# Tuning a minibinder against precorrin-2 dehydrogenase

The target is precorrin-2 dehydrogenase from *Dialister*.

Target sequence: MYPVNLKAAGLRALVIGGGHVALRKVKRLIAEGADVTILAPEVVSDIEALSEAKKVHWEKHLFRGDDLSFYGLIVTACGVREVAEAVQQASKKSHFLYNAADFPSLGNCSLPAAFDAGGIQITVSTNGRSPAMARYMKEWLSLKIPEGFGQWLDRVGKMRVEMKERISTSEAREAFWRAVFTEDIMHLVMQGKLDEAEECVRHAVGRFGAES

Starting binder: DDDDDDDDDDDDDDDDDDDDDETPEERRRRLKRILKENGAGNAMEAFDKAFFFAMGAFLASDGSVTVTMTLETDNGREYTFTIEIRSLDDDDDR

A model of the two together, with the target as the first chain:
């Protein structure tokens, strides 16, 4: 499996199906800025509400051999094997990513459990052993990211630039950063005590230069 | 291999994330209960330590970090978790 990170802004995506599986894929895709079309004769009320709010386009019919070349990503979530097989055959001719949520072996890509928080993205996978456990672990980890973590990433970036001027070799910088992000400073970061964490890092820089 | 539940189990619970009826504390308690019921309760501290280590490695590097860890549940089942952490800001300020 080749790992990729996809910028979905403006991506034309088709979701075939109108159930709760389809709803979850749709919510994720619109949150990432995709242009989502739903193809199903009926949909759950939350999808209908999204269509009425013009956040998605709803094609109210069954799949009937539609031309799929318009889309860059297609998801099948209707539980009809014949449809999933037809989309698979189309994926061999057209250049689209295919996630077969209903029949996973027919697709050409997977969509792991993922969340964005504090300027990072975290993905969790059980390598197909338990998608439910991957989802629960994703939710558990999302509660661990402190408010303001993106500000911490910015501060670390600035300190890295400063450290390049003070520590000349790549090996010494790598050793420093491995030594700094130990349990004590990481506890401060994960508690959101960013000023204290930065002070500790900057004192460590001073000691490293004095001892070298 | 034939009974992989990849897509079916993912589908049942994610719809509740957007309702906002649940406080963060209630959500944390629910997740703790669910993880315990799935045999992960005794290993949650190890998960947090592995994630803490992965986050430290991410901060010490200029790129993404991938960590693979294995959880053994109370009934002897094993789950292998692959966690990837990456920055959303791809600017070249290193």
């Amino acid at each position: 499996m080749y790992p990729v990170n996809l910028k979905a802004a403006g991506l034309r995506a088709l979701v075939i199906g109108g159930g709760h599986v389809a709803l979850r894929k749709v919510k994720r895709l619109i949150a990432e800025g995709a242009d989502v079309t739903i193809l199903a004769p009926e949909v759950v009320s939350d999808i209908e509400a999204l269509s009425e709010a013009k956040k998605v386009h709803w094609e109210k019919h069954l799949f009937r051999g539609d031309d799929l070349s318009f889309y860059g990503l297609i998801v099948t979530a209707c539980g009809v094997r014949e449809v999933a097989e037809a989309v698979q055959q189309a994926s061999k001719k057209s250049h689209f990513l295919y996630n077969a949520a209903d029949f996973p072996s027919l697709g050409n890509c997977s969509l792991p459990a993922a969340f964005d928080a504090g300027g990072i993205q975290i993905t969790v996978s059980t390598n197909g052993r338990s998608p439910a456990m991957a989802r629960y672990m994703k939710e558990w980890l999302s509660l661990k990211i402190p408010e303001g973590f993106g500000q911490w990433l910015d501060r670390v970036g600035k300190m890295r630039v400063e450290m390049k001027e003070r520590i000349s070799t790549s090996e010494a910088r790598e050793a420093f950063w491995r030594a700094v992000f130990t349990e004590d400073i990481m506890h401060l970061v994960m508690q959101g005590k960013l000023d204290e964490a930065e002070e500790c890092v900057r004192h460590a820089v001073g000691r490293f230069g004095a001892e070298s | 291999d034939d009974d992989d539940d990849d897509d079916d189990d993912d589908d049942d619970d994610d719809d509740d994330d957007d309702d906002d009826d649940e406080t963060p504390e209630e959500r944390r308690r629910r997740l703790k209960r669910i993880l315990k019921e799935n045999g992960a309760g005794n290993a949650m501290e190890a998960f947090d330590k592995a994630f803490f280590f992965a986050m430290g490695a991410f901060l010490a590097s200029d790129g993404s970090v991938t960590v693979t860890m294995t959880l053994e549940t109370d009934n002897g089942r094993e789950y292998t978790f692959t966690i990837e952490i990456r920055s959303l800001d791809d600017d070249d300020d290193r």

All structures and outcomes here are computed predictions, and none has been confirmed by experiment.

## The acidic tail and first helix

Q: What happens when the binder's aspartate 6 changes to tyrosine and glutamate 84 to threonine?

A: Predicted binding is essentially unchanged, so the starting design remains the reference. Tyr6 rests against target Gly79 and Asp102, where aspartate only grazed Gly128. Strand position 84 keeps its backbone hydrogen bonding to target Thr123, which needs no particular side chain.

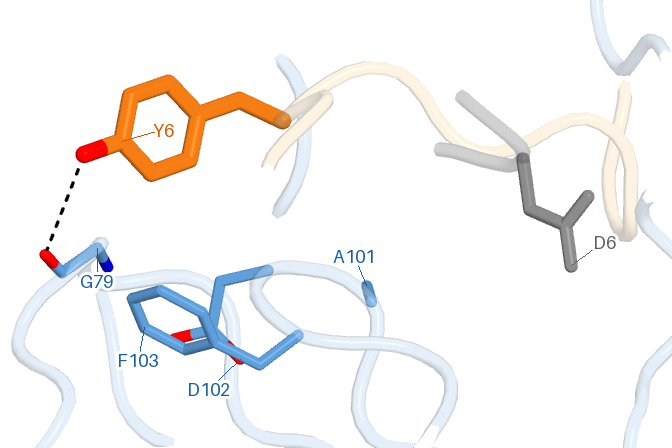
Aspartate 6 to tyrosine near target Gly79 and Asp102, with the old side chain gray, the new one orange and target residues blue. Dashes in these pictures mark polar contacts in a single prediction; the description keeps to bonds found in a majority of the models.

Q: What about aspartate 10 to glutamate and leucine 35 to phenylalanine?

A: Predicted binding is improved, and this becomes the reference. In the first helix, Phe35 keeps leucine's contacts with target Met133 and Trp140 and also reaches Tyr136 and Met137. A larger ring plausibly fills this hydrophobic patch better, though neither change is tested alone. In the tail, Glu10 loses a backbone hydrogen bond to target Arg24 and only brushes Pro104 and Pro131.

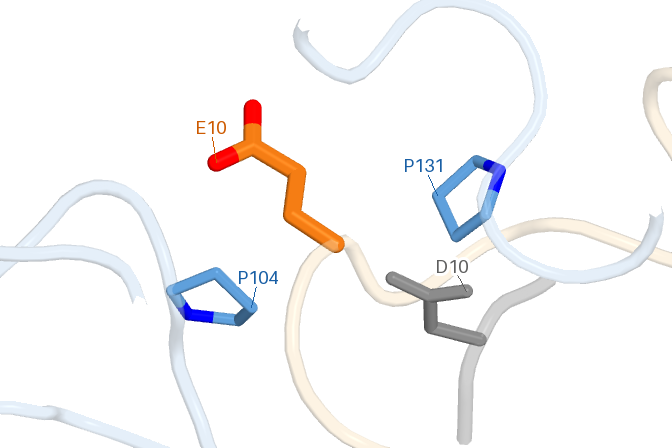
Aspartate 10 to glutamate beside target Pro104 and Pro131.

## The helices, strand and flanking loops

Q: How does the binder fare with aspartate 19 to arginine, isoleucine 83 to leucine and leucine 88 to alanine?

A: It is predicted to bind more weakly, so the reference stands. Just past the strand, Ala88 keeps its backbone pairing with target Gly119 but gives up leucine's packing against Asp116 and Gln121. That lost cover may outweigh Leu83's closer fit against target Leu141. Position 19 makes no lasting contact either way.

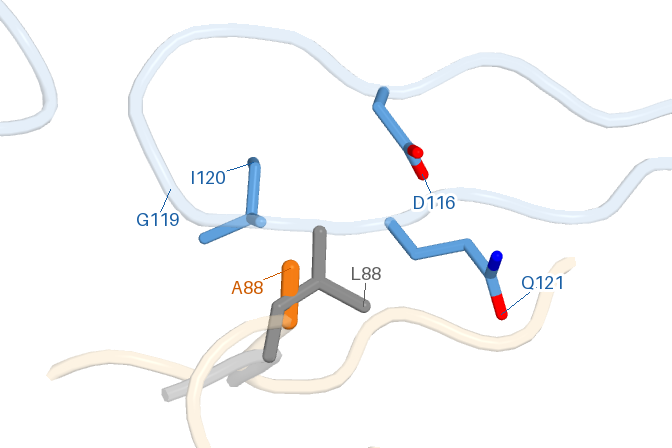
Leucine 88 to alanine beside target Asp116, Gly119, Ile120 and Gln121.

Q: What follows from leucine 31 to lysine and isoleucine 34 to phenylalanine?

A: Predicted binding is sharply reduced, and both are dropped. Lys31 forms a salt bridge with target Glu139 but leaves Trp140, as does the binder's Arg28. Phe34 adds target Met133 to its existing Tyr136 contact. The gains apparently cannot replace nonpolar packing on the tryptophan.

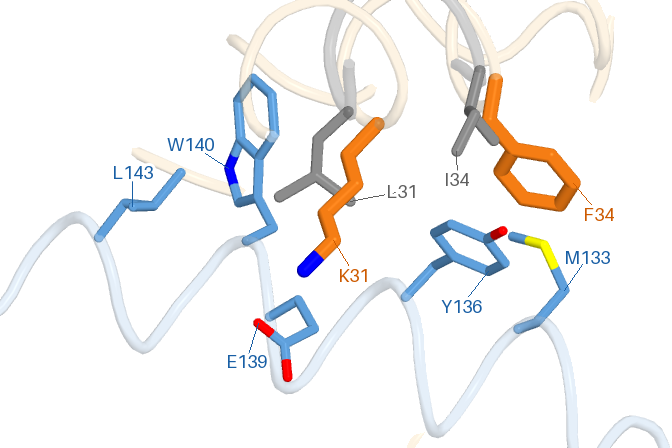
Leucine 31 to lysine and isoleucine 34 to phenylalanine near target Met133, Tyr136, Glu139 and Trp140.

Q: And aspartate 8 to glycine, arginine 28 to threonine and threonine 82 to aspartate?

A: The design is predicted to bind more tightly and becomes the reference. Asp82 keeps the strand's backbone pairing with target Ser125 and adds a hydrogen bond to Asn127, whose amide suits a carboxylate. Thr28 still lies against target Trp140.

Gly8 makes little contact, but its flexibility may help the tail settle: binder Asp9 now hydrogen-bonds to target Asn99, and binder Glu10 to target Ser125. The credit cannot be divided among the changes.

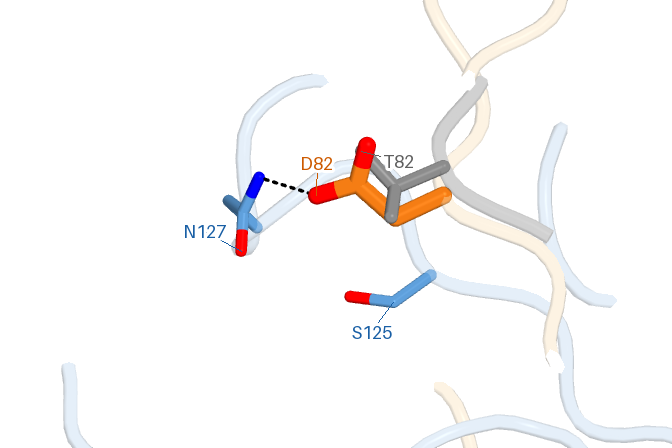
Threonine 82 to aspartate beside target Ser125 and Asn127.

Q: What do aspartate 5 to phenylalanine, leucine 31 to alanine and leucine 59 to histidine do?

A: Predicted binding is greatly reduced, and the reference holds. Ala31 hardly reaches target Trp140 and loses Tyr136 and Glu139. The binder shifts, and its Asp9 loses its hydrogen bonds and salt bridge. In the second helix, His59 retains leucine's contacts and adds a hydrogen bond to target Trp152, while Phe5 just skims target Ser130. Losing Leu31 again is the likeliest cause.

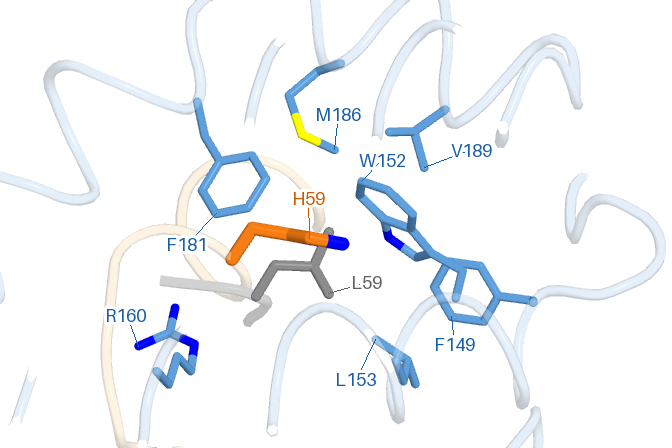
Leucine 59 to histidine among target Phe149, Trp152, Arg160, Phe181 and Met186.

## The tail's tip and the second helix

Q: What if aspartate 5 to phenylalanine is paired with aspartate 7 to glutamate?

A: This step leaves predicted binding about unchanged and is not kept. Phe5 finds no steady partner, and Glu7 makes the same backbone hydrogen bond to target Arg135 as aspartate did. Phe5 therefore seems an unlikely cause of the previous loss.

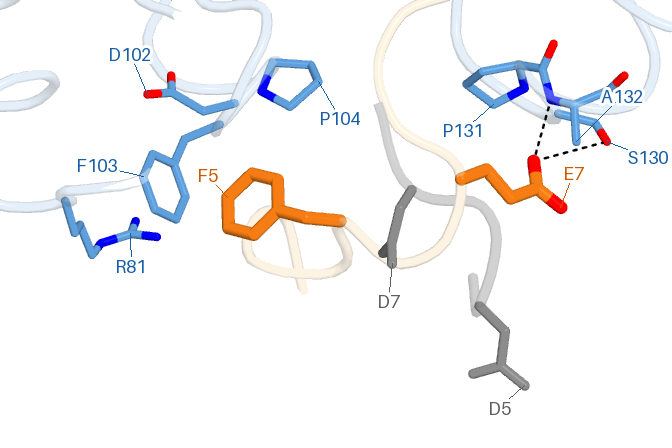
Aspartate 5 to phenylalanine and aspartate 7 to glutamate, with target Phe103, Ser130, Pro131 and Ala132.

Q: How about aspartate 3 to valine, glycine 56 to alanine and arginine 94 to asparagine?

A: Predicted binding barely moves, and the reference stays. Unlike aspartate, Val3 settles against target Ala132, Met133 and Tyr136. Ala56 fits more closely against target Met186, and position 94 stays free. Binder Ala60 loses its backbone hydrogen bond to target Arg160, perhaps offsetting the gains.

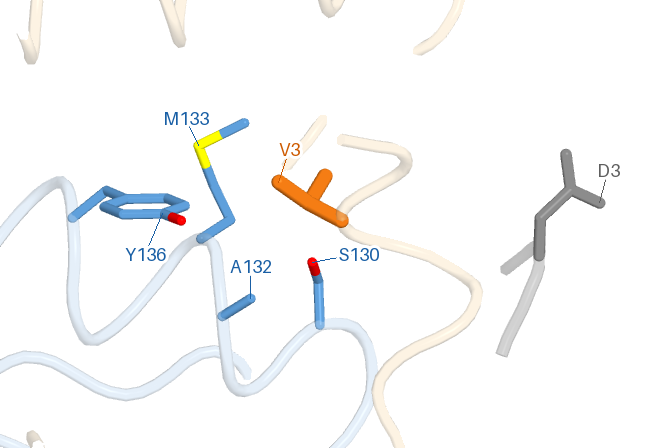
Aspartate 3 to valine beside target Ser130, Ala132, Met133 and Tyr136.

Q: What comes of aspartate 6 to tyrosine, leucine 59 to histidine and threonine 66 to tyrosine?

A: Predicted binding is roughly unchanged, so none is adopted. Neither tyrosine holds onto the target. His59 sits where leucine did, among target Phe149, Trp152, Phe181 and Met186, and hydrogen-bonds to Trp152, while binder Ala60 lets go of target Arg160. This pocket seems to tolerate a polar ring, strengthening the case against Ala31.

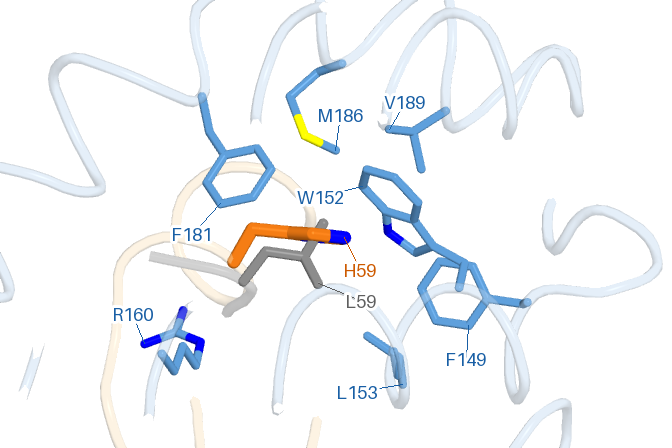
Leucine 59 to histidine, with target Phe149, Trp152, Phe181 and Met186.

Q: Do aspartate 3 to valine and leucine 59 to histidine make a difference together?

A: Predicted binding stays level, and the reference remains. Val3 and His59 repeat their earlier contacts, but binder Ala60 loses both target Arg160 and Trp177. Gains and losses may simply cancel.

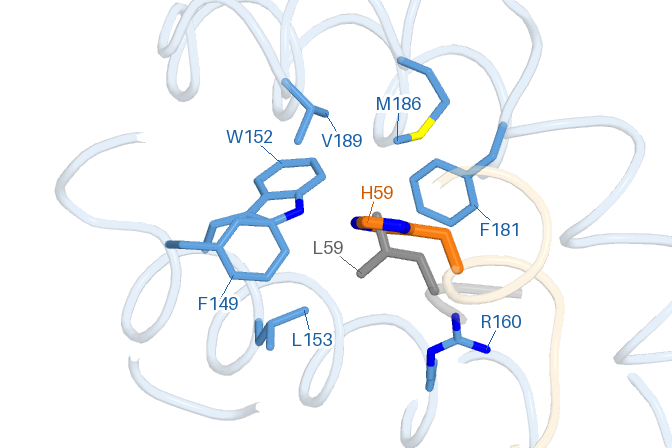
Leucine 59 to histidine near target Trp152, Arg160 and Phe181.

Q: What is the effect of phenylalanine 52 to glutamate and threonine 80 to tyrosine?

A: Predicted binding is much the same, and neither is kept. Glu52 loses the ring's contact with target Glu183 but still lies against Met186, His187 and Met190. Accepting a charge suggests that this helix position is partly exposed. On the strand, Tyr80 touches the target as lightly as threonine did.

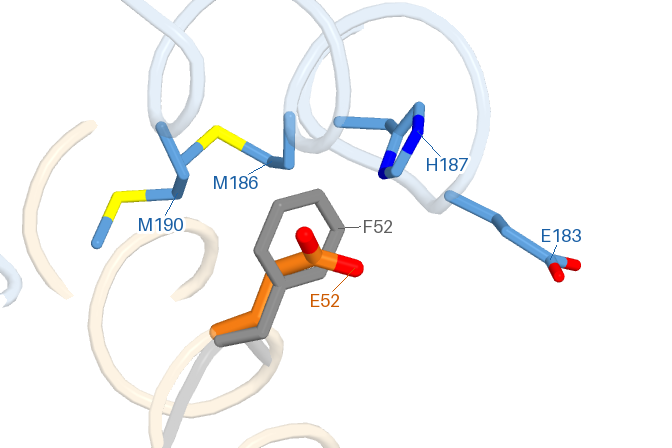
Phenylalanine 52 to glutamate beside target Glu183, Met186, His187 and Met190.

Q: And aspartate 6 to tyrosine with phenylalanine 52 to glutamate?

A: Predicted binding is again about unchanged, leaving the reference in place. Glu52 keeps only the target's Met186 and Met190, and binder Phe51 again reaches Met190, possibly compensating. Tyr6 now leans on target Ala101 and Asp102. Its partners vary between steps, suggesting it has no fixed site.

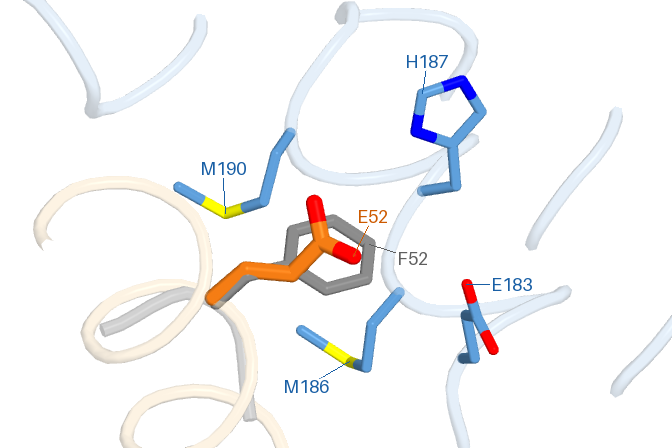
Phenylalanine 52 to glutamate, with target Met186 and Met190.

## The helix core and strand edge

Q: Where do glutamate 10 to threonine, phenylalanine 51 to valine and aspartate 82 to histidine lead?

A: The design is predicted to bind far more weakly and is set aside. Phe51 spanned target Ile122, Leu141, Lys144 and Ile145, whereas the smaller valine reaches only Leu141. Thr10 loses glutamate's hydrogen bonds to target Ser125, Thr126 and Gly128, and the binder shifts. His82 preserves the bond to target Asn127, so the other two changes are the likelier causes.

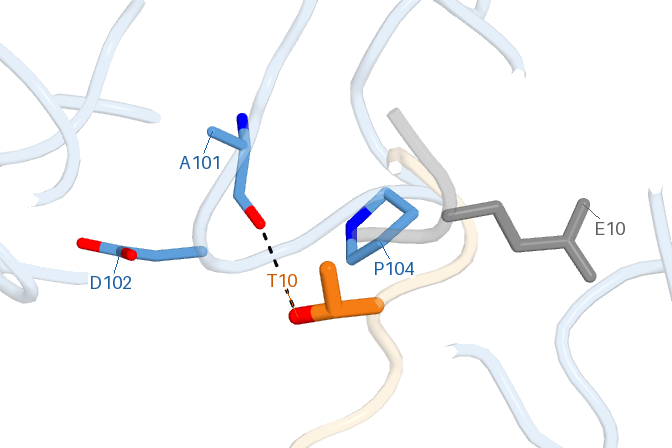
Glutamate 10 to threonine near target Ala101, Asp102 and Pro104.

Q: What happens with arginine 30 to tyrosine, phenylalanine 81 to tyrosine and glutamate 84 to asparagine?

A: Predicted binding is virtually unchanged, and the reference stays. Tyr81 keeps phenylalanine's packing on target Val124, Thr126, Met133 and Met137, adding a hydrogen bond to the Met133 backbone. Tyr30 forfeits the salt bridge to target Glu139, and Asn84 the hydrogen bond to target Asn5. These polar contacts may be minor, or the trades may balance.

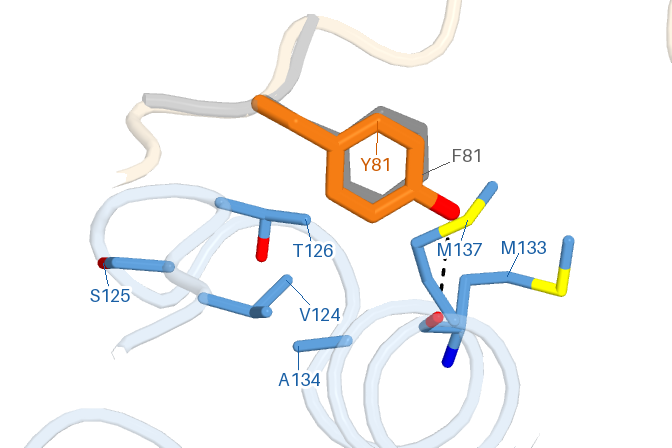
Phenylalanine 81 to tyrosine among target Val124, Thr126, Met133 and Met137.

Q: What about aspartate 13 to glycine, phenylalanine 51 to aspartate and leucine 88 to phenylalanine?

A: Predicted binding is heavily reduced, so none carries forward. Asp51 loses all steady target contact, as might be expected of a short, charged group facing a hydrophobic patch. Phe88 keeps leucine's contacts. Gly13 gives up the salt bridge to target Lys138, but binder Asp12 takes it over. Position 51 is thus the main suspect.

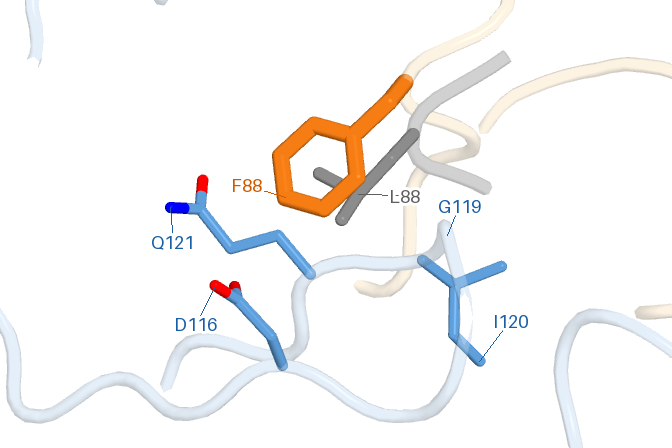
Leucine 88 to phenylalanine beside target Asp116, Gly119, Ile120 and Gln121.

## The whole interface

The best design comes from the fifth step and is predicted to bind much more tightly than the start. It carries Gly8, Glu10, Thr28, Phe35 and Asp82.

Final binder: DDDDDDDGDEDDDDDDDDDDDETPEERTRRLKRIFKENGAGNAMEAFDKAFFFAMGAFLASDGSVTVTMTLETDNGREYTFDIEIRSLDDDDDR

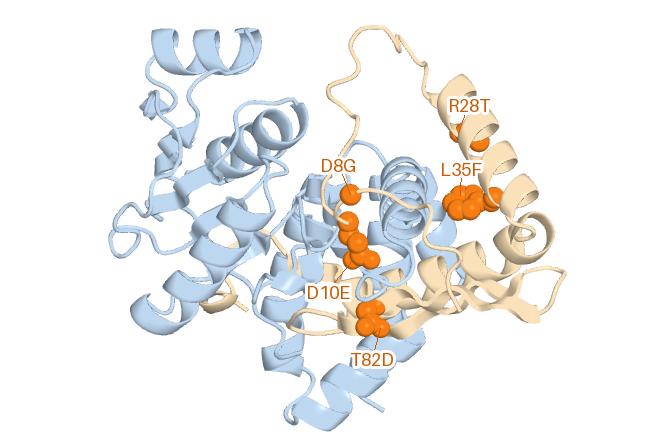
The final complex, with the target pale blue, the binder pale orange and the changed side chains as orange spheres.

The predictions favor a hydrophobic core on the binder's helices: Leu31 and Phe35 against target Tyr136 and Trp140, and Phe51 against target Ile122, Leu141 and Ile145. Every step that shrinks or charges position 31 or 51 brings a large predicted loss, although always alongside other changes.

Along the strand, they favor backbone pairing with target Gln121, Thr123 and Ser125, an aromatic ring at 81, a side chain at 82 that can hydrogen-bond to target Asn127, and a bulky residue such as leucine at 88 rather than alanine. In the tail, they favor Glu10 reaching target Ser125 and Thr126, with neighboring aspartates meeting target Arg24, Lys25 and Lys138.

The tail's tip and positions 52 and 59 look more forgiving. The main thing to avoid is giving up core packing, even for a new salt bridge.